# Reading an antibody interface on a cupin barrel

The target is a Cupin 2 conserved barrel domain-containing protein from Anaerolineales: MTQTTLYPAWQEVIQYSDAGPNPQKIIETDNFRAVIVGLNAGQKIPSHPAPASTYHFFAGTGSIIVNGERFAVQAGTTVVVPDGATRSIEAETKLAFLGAQAAQINQ

The starting binder is an antibody Fv, numbered sequentially along each chain: VH: QVQLQQSGAELMKPGASVKISCKATGYTFTDSYMAWVKQRPGHGLEWIGEIDPEDGETNYNEKFKGKATFTADTSSNTAYMQLSSLTSEDSAVYYCARGLEKHSFLDYWGQGTTLTVSS VL: DIQMTQTTSSLSASLGDRVTISCRASQDIWFFLNWYQQKPDGTVKLLIYYENKLHSGVPSRFSGSGSGTDYSLTISNLEQEDIATYFCQQAISDPATFGGGTKLEIK

Co-folded model of the target and the binder:
């Protein structure tokens, strides 16, 4: 990445798909990645391990499950997920969020 | 060792039903999902759906609703797939495969069961 | 449904070669990409899960890479036992869909 990039509104970036989650890449480098994700109601990000991550929710309601523990999410919610933890995200309503994470699990 | 042993090849007439079995050994049967996959020559692989043997909950690919029915018998560690109203389009090799979680990668596969539907 | 495309349906290479098999998704699948090997006798094994994680017992000459919509399986130092058809699969959304396969033959 060689230039500052401005995304004035998450709504201009986000994409929803009936075929499934449709993440929109904001940045991807060797050490860092970030996406804006739209989920239609009932869609989910499947359970998986990943690097330390921050999720910030723009709109909608749903859940994030971390190492089997369920946390409710809504607009304005921020969740910090430890490196290597298993996580999944489930949309109750149409859900919008930013996910930012390290590129690899550090162990 | 995780092993999935499927029942043998089947030759069936159109309009009939068939039940394919998949016996699991080497792990706790109720701790994992069992998925079913169809392979026709020239058509690649199609995910049919999956069953949670613990509570019998199923999740079907919409394309196969009404065609495939999954059951699981926890006393014999055996998953079953029934295919109904057979047509020539159902002629294929069918695999069972284990997924550690819902919507998971399929880490161990059965040997496949060949189904031939001919008049 | 998310479509998975393997444009190369068959591929021929020599023992010891490095081979790359490509897979493209119809939308971003955020590393939820698995690779399977099907031997000529019909035996199917998982090779790579979640883009680049090597399944237990799989030789280290197999590796996966990619992000977004574009993914690759690389086989280094090709061996006779690697004669097989290789399938990619997305696992972000139901129904989990497979690529059409790439048949690998040894010259």
């Amino acid at each position: 990445m060689t230039q500052t990039t401005l995304y004035p509104a998450w709504q201009e970036v986000i994409q929803y798909s009936d075929a499934g989650p449709n993440p929109q890449k904001i940045i991807e480098t060797d050490n860092f990645r970030a996406v804006i994700v739209g989920l239609n109601a009932g869609q989910k990000i499947p359970s998986h391990p990943a690097p330390a991550s921050t999720y910030h929710f723009f709109a909608g309601t749903g859940s994030i499950i971390v190492n089997g523990e369920r946390f409710a999410v809504q607009a304005g919610t921020t969740v910090v997920v430890p490196d290597g933890a298993t996580r999944s995200i489930e949309a109750e309503t149409k859900l919008a969020f930013l996910g930012a994470q390290a590129a690899q699990i550090n162990q | 060792q995780v092993q999935l042993q499927q029942s043998g090849a089947e030759l069936m007439k159109p309009g009939a039903s068939v039940k394919i079995s998949c016996k699991a050994t080497g792990y706790t049967f109720t701790d994992s999902y069992m998925a079913w996959v169809k392979q026709r020559p020239g058509h690649g692989l199609e995910w049919i759906g999956e069953i949670d043997p613990e509570d019998g909950e199923t999740n079907y690919n919409e394309k196969f609703k009404g065609k495939a029915t999954f059951t699981a018998d926890t006393s014999s560690n055996t998953a079953y797939m029934q295919l109904s109203s057979l047509t020539s389009e159902d002629s294929a090799v069918y695999y069972c495969a284990r997924g550690l979680e819902k919507h998971s990668f399929l880490d161990y596969w059965g040997q496949g069961t060949t189904l031939t539907v001919s008049s | 449904d998310i479509q998975m495309t393997q444009t190369t349906s068959s591929l021929s290479a020599s023992l010891g070669d490095r081979v790359t098999i490509s897979c493209r998704a119809s939308q971003d699948i955020w590393f939820f990409l698995n690779w399977y090997q099907q031997k000529p006798d019909g035996t199917v094994k998982l090779l790579i899960y979640y883009e680049n994680k090597l399944h237990s017992g799989v030789p280290s000459r197999f590796s996966g890479s990619g992000s977004g919509t574009d993914y690759s399986l690389t086989i280094s130092n090709l061996e006779q036992e690697d004669i097989a058809t290789y399938f990619c699969q997305q696992a972000i959304s139901d129904p989990a869909t497979f690529g059409g396969g790439t048949k690998l033959e040894i010259k």

The site includes the target's Ser17–Lys25 stretch, Lys44–Pro49 stretch and nearby strands. All structures and binding effects here are computed predictions, not laboratory measurements. Each mutant is made from and compared with the baseline, the best design so far.

## The light-chain CDR-L3 and CDR-L1 loops

Problem: What follows from mutating light-chain serine 93 to tryptophan and aspartate 94 to phenylalanine?

Solution: The modelled interface deteriorates sharply, leaving no reliable pose. Ser93 hydrogen-bonds to the backbone of target Ala19, which Asp94 only grazes. Two large rings may not fit there.

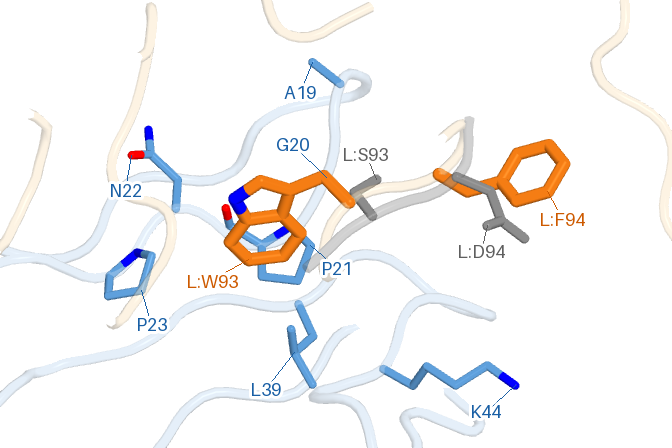
Light-chain Trp93 and Phe94 overlaid on the baseline pose near target Ala19, with old side chains gray, new ones orange and the target blue. In every panel, a dashed line is a polar contact in that particular model; the text counts only contacts that most of the models share.

Problem: What about light-chain glutamine 27 to threonine with serine 93 to tryptophan?

Solution: The pair is predicted to weaken binding greatly, and placement becomes uncertain. Gln27 hydrogen-bonds to target Ser17 and the Gly20 and Pro21 backbone, probably beyond threonine's reach. Trp93 also recurs, so neither mutation is isolated.

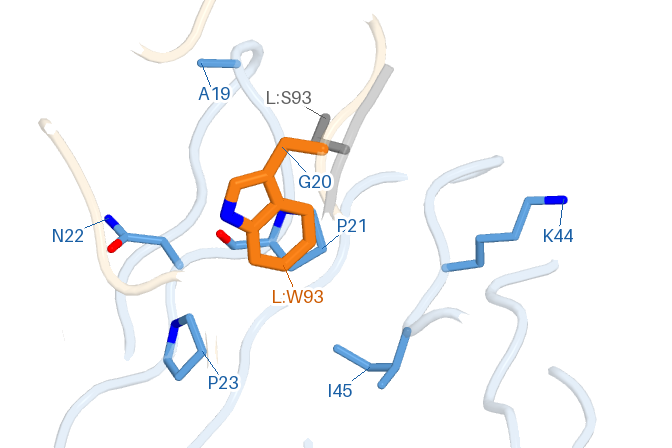
Light-chain Trp93 overlaid on the baseline pose near target Ala19–Pro23.

Problem: How does light-chain phenylalanine 32 to threonine fare?

Solution: It is predicted to destabilize the complex severely, with no dependable pose. Phe32 lies against target Ile45, Pro46 and His48, a surface that small, polar threonine likely cannot cover.

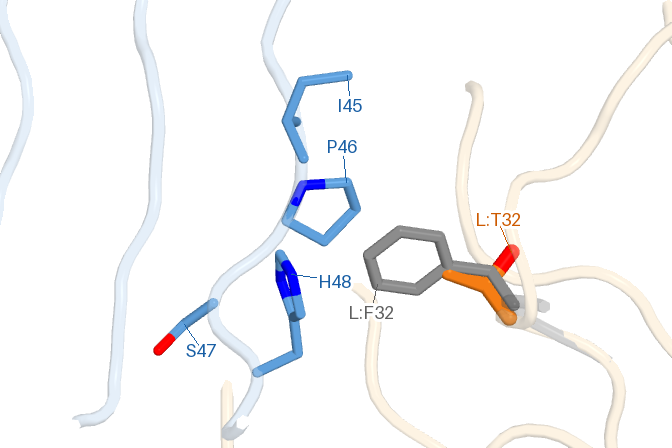
Light-chain Thr32 overlaid on the baseline pose near target Ile45–His48.

## Heavy-chain CDR-H3 and the neighbouring light-chain loops

Problem: What comes of heavy-chain glycine 99 to alanine and glutamate 101 to leucine?

Solution: The modelled interface improves, making this the baseline. Glu101's hydrogen bond to target Ser47 gives way to Leu101 brushing Ser47, His48, Pro49 and Thr86. Light-chain Tyr50 also loses its bond to the Ser47 backbone. Position 99 makes no steady contact either way. Alanine might stiffen the loop, or shedding a charge might help, but the contacts do not explain the gain.

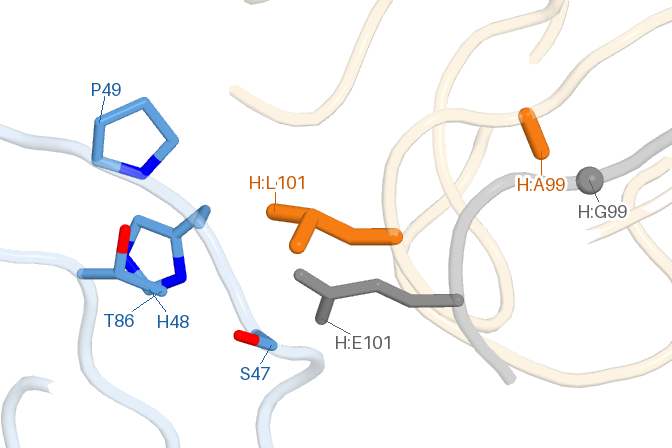
Heavy-chain Ala99 and Leu101 with target Ser47, His48, Pro49 and Thr86.

Problem: Heavy-chain Lys102 sits near target Lys44. What does lysine 102 to glutamate do?

Solution: It is predicted to weaken binding greatly. Reversing the charge should turn repulsion into attraction, yet no trustworthy pose emerges, a result the contacts leave unexplained.

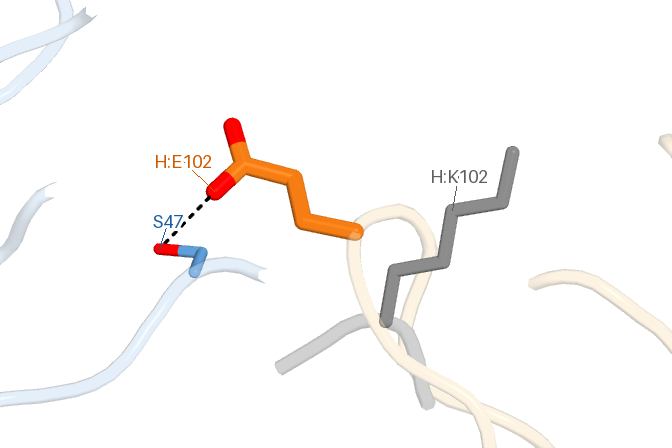
Heavy-chain Glu102 with target Ser47.

Problem: What is the effect of light-chain asparagine 52 to arginine?

Solution: The modelled interface improves markedly, and the mutation is kept. Asn52 has no steady contact, while Arg52 approaches target Arg33, a like charge. The benefit may be indirect: light-chain Asp28 gains a hydrogen bond to the target Lys25 backbone, and light-chain Phe31 now rests against Arg33.

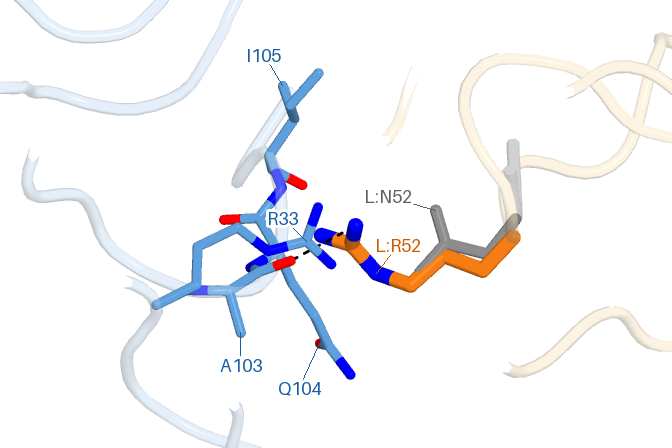
Light-chain Arg52 with target Arg33 and Gln104.

Problem: What happens with light-chain tyrosine 50 to aspartate and aspartate 94 to serine?

Solution: The pair is predicted to destabilize the complex severely, leaving its arrangement unresolved. Tyr50 covers target His48 and Pro49, whereas Asp94 merely skims target Ala19. Trading the ring for a charge is the likelier cause, though untested alone.

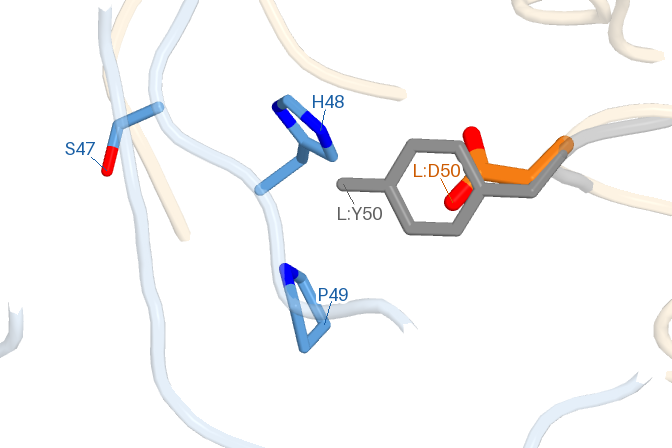
Light-chain Asp50 overlaid on the baseline pose near target Ser47–Pro49.

Problem: With light-chain Arg52 present, how does heavy-chain lysine 102 to glutamate fare?

Solution: Again the modelled interface deteriorates sharply, without a reliable pose. Removing the like charge beside target Lys44 is not sufficient here.

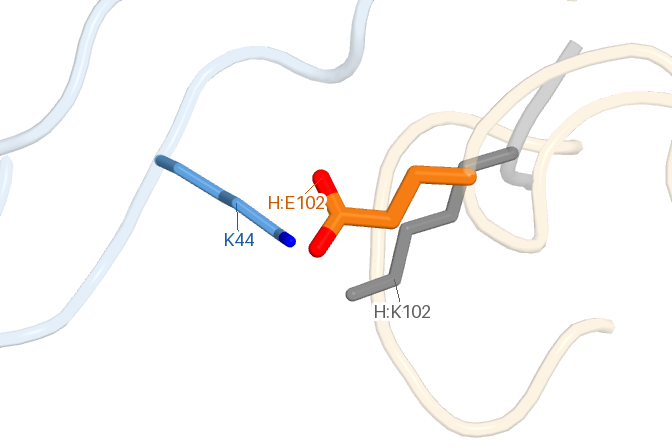
Heavy-chain Glu102 with target Lys44.

Problem: What if heavy-chain lysine 102 to glutamate accompanies light-chain alanine 91 to serine?

Solution: Together they are predicted to strengthen binding, and both enter the baseline. Glu102 forms a salt bridge with target Lys44, and heavy-chain His103 settles onto target Pro46. Only Ser91 distinguishes this mutant from the previous one, so it appears to enable the gain. How is unclear, since it grazes Pro46 just as alanine does.

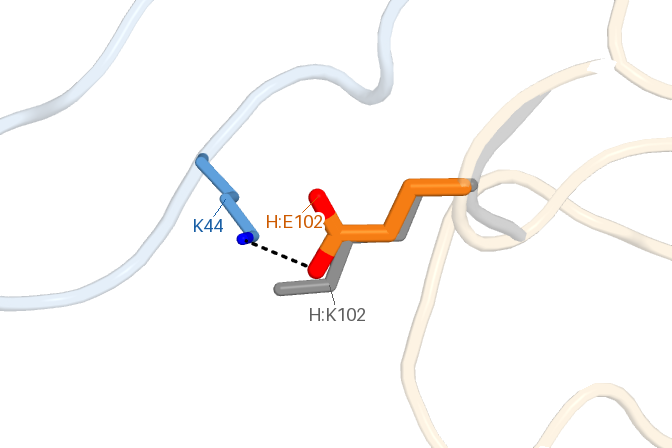
Heavy-chain Glu102 and target Lys44 in the double mutant.

## The light-chain aromatic patch and its edge

Problem: What results from light-chain phenylalanine 31 to leucine and phenylalanine 32 to arginine?

Solution: Binding is predicted to weaken greatly, and no pose is convincing. Phe31 contacts target Arg33 and His48, while Phe32 covers target Ile45, Pro46 and His48. As with Thr32, lost aromatic packing is a plausible cause, though the two mutations cannot be separated.

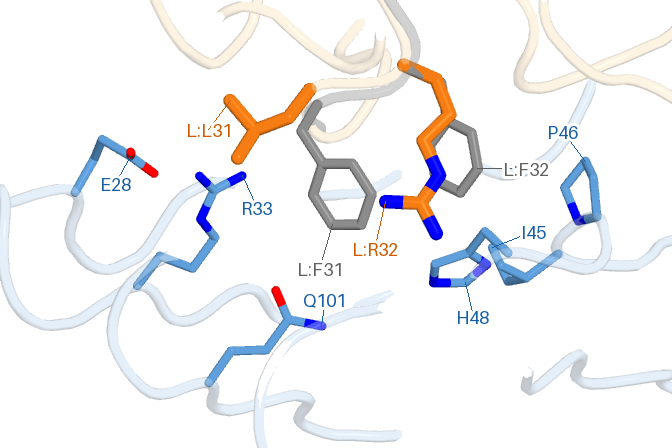
Light-chain Leu31 and Arg32 overlaid on the baseline pose near target Arg33, Ile45, Pro46 and His48.

Problem: What does light-chain arginine 52 to serine change?

Solution: The modelled interface holds about steady, so Arg52 stays. Serine drops the like charge near target Arg33 but reduces packing on target Gln104 to a light touch. These effects may cancel, or the earlier gain may owe more to removing asparagine than to adding arginine.

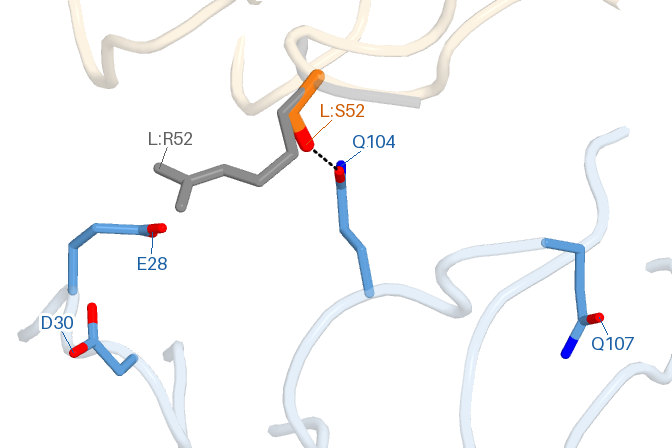
Light-chain Ser52 with target Glu28, Asp30 and Gln104.

Problem: How do light-chain tyrosine 50 to serine and serine 91 to valine fare?

Solution: The modelled interface deteriorates sharply. Ser50 loses target His48 and hardly reaches Pro49. Val91 still skims target Pro46, but heavy-chain His103 leaves it. A new contact between light-chain Phe31 and target Gln101 does not compensate, nor does relief of the like-charge pairing between light-chain Glu51 and target Glu28. Either mutation could be responsible.

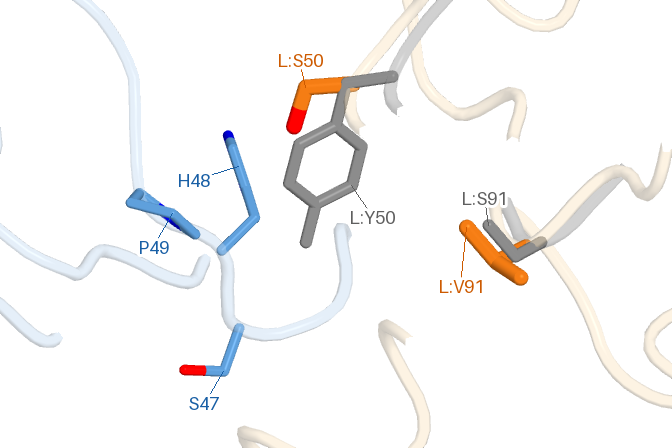
Light-chain Ser50 and Val91 with target Ser47–Pro49.

## The rim of the site

Problem: What follows from heavy-chain histidine 103 to tyrosine?

Solution: It is predicted to destabilize the complex substantially. The ring moves from target Pro46 to Lys44. Light-chain Gln27 gains a hydrogen bond to the target Gly20 backbone, but light-chain Asp28 loses its bond to target Lys25. The larger ring may shift the whole antibody.

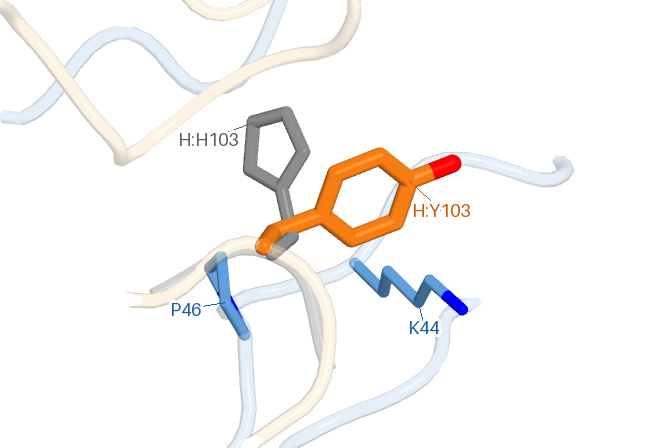
Heavy-chain Tyr103 with target Lys44 and Pro46.

Problem: What about heavy-chain leucine 101 to valine with light-chain serine 93 to leucine?

Solution: Predicted binding weakens greatly, with no settled pose. Leu101 makes only glancing contacts, whereas Ser93 bonds to the target Ala19 backbone. Leucine, like tryptophan, lacks serine's hydroxyl and adds bulk, making position 93 the stronger suspect, although it never changes alone.

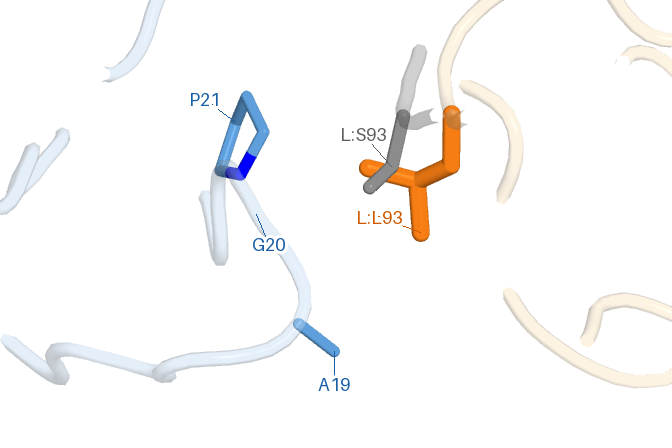
Light-chain Leu93 with target Ala19–Pro21.

Problem: What happens when heavy-chain histidine 103 to tyrosine joins light-chain lysine 53 to arginine?

Solution: The modelled interface deteriorates severely, and placement is uncertain. In the baseline, His103 meets target Pro46 and Lys53 meets target Ile105. Tyr103 is already harmful alone, so this says little about Arg53.

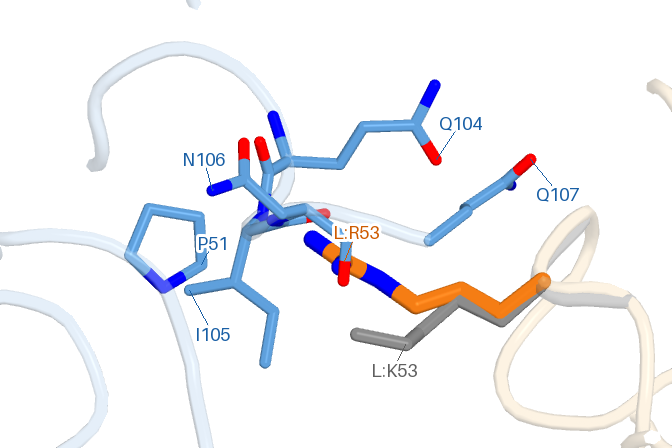
Light-chain Arg53 overlaid on the baseline pose near target Gln104–Asn106.

## The whole interface

The best design carries heavy-chain Ala99, Leu101 and Glu102 with light-chain Arg52 and Ser91. It is confidently modelled and predicted to bind far better than the start.

Its sequence is: VH: QVQLQQSGAELMKPGASVKISCKATGYTFTDSYMAWVKQRPGHGLEWIGEIDPEDGETNYNEKFKGKATFTADTSSNTAYMQLSSLTSEDSAVYYCARALLEHSFLDYWGQGTTLTVSS VL: DIQMTQTTSSLSASLGDRVTISCRASQDIWFFLNWYQQKPDGTVKLLIYYERKLHSGVPSRFSGSGSGTDYSLTISNLEQEDIATYFCQQSISDPATFGGGTKLEIK

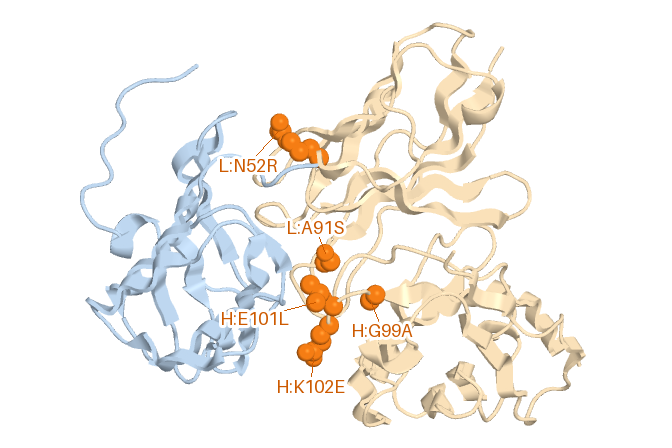
The final complex, with the target pale blue, the binder pale orange and changed side chains as orange spheres.

The predictions favor light-chain aromatics over the target's central patch: Phe32 most clearly, with Phe31 and Tyr50 also surrounding target His48. Light-chain Trp30, never mutated, covers target Pro23, Val35 and Ile45. Along the target's Ser17–Lys25 stretch, they favor keeping the polar light-chain residues Gln27, Asp28 and Ser93, which hydrogen-bond to its backbone.

Heavy-chain Glu102 suits target Lys44, but only alongside light-chain Ser91 among the mutants tried. Heavy-chain His103 suits target Pro46, and heavy-chain Ala99 and Leu101 are favored as a pair. Light-chain position 52 accepts arginine or serine.

The predictions argue against replacing the aromatics with small or charged side chains, adding bulk at light-chain 93, placing tyrosine at heavy-chain 103, or relying on a charge match alone.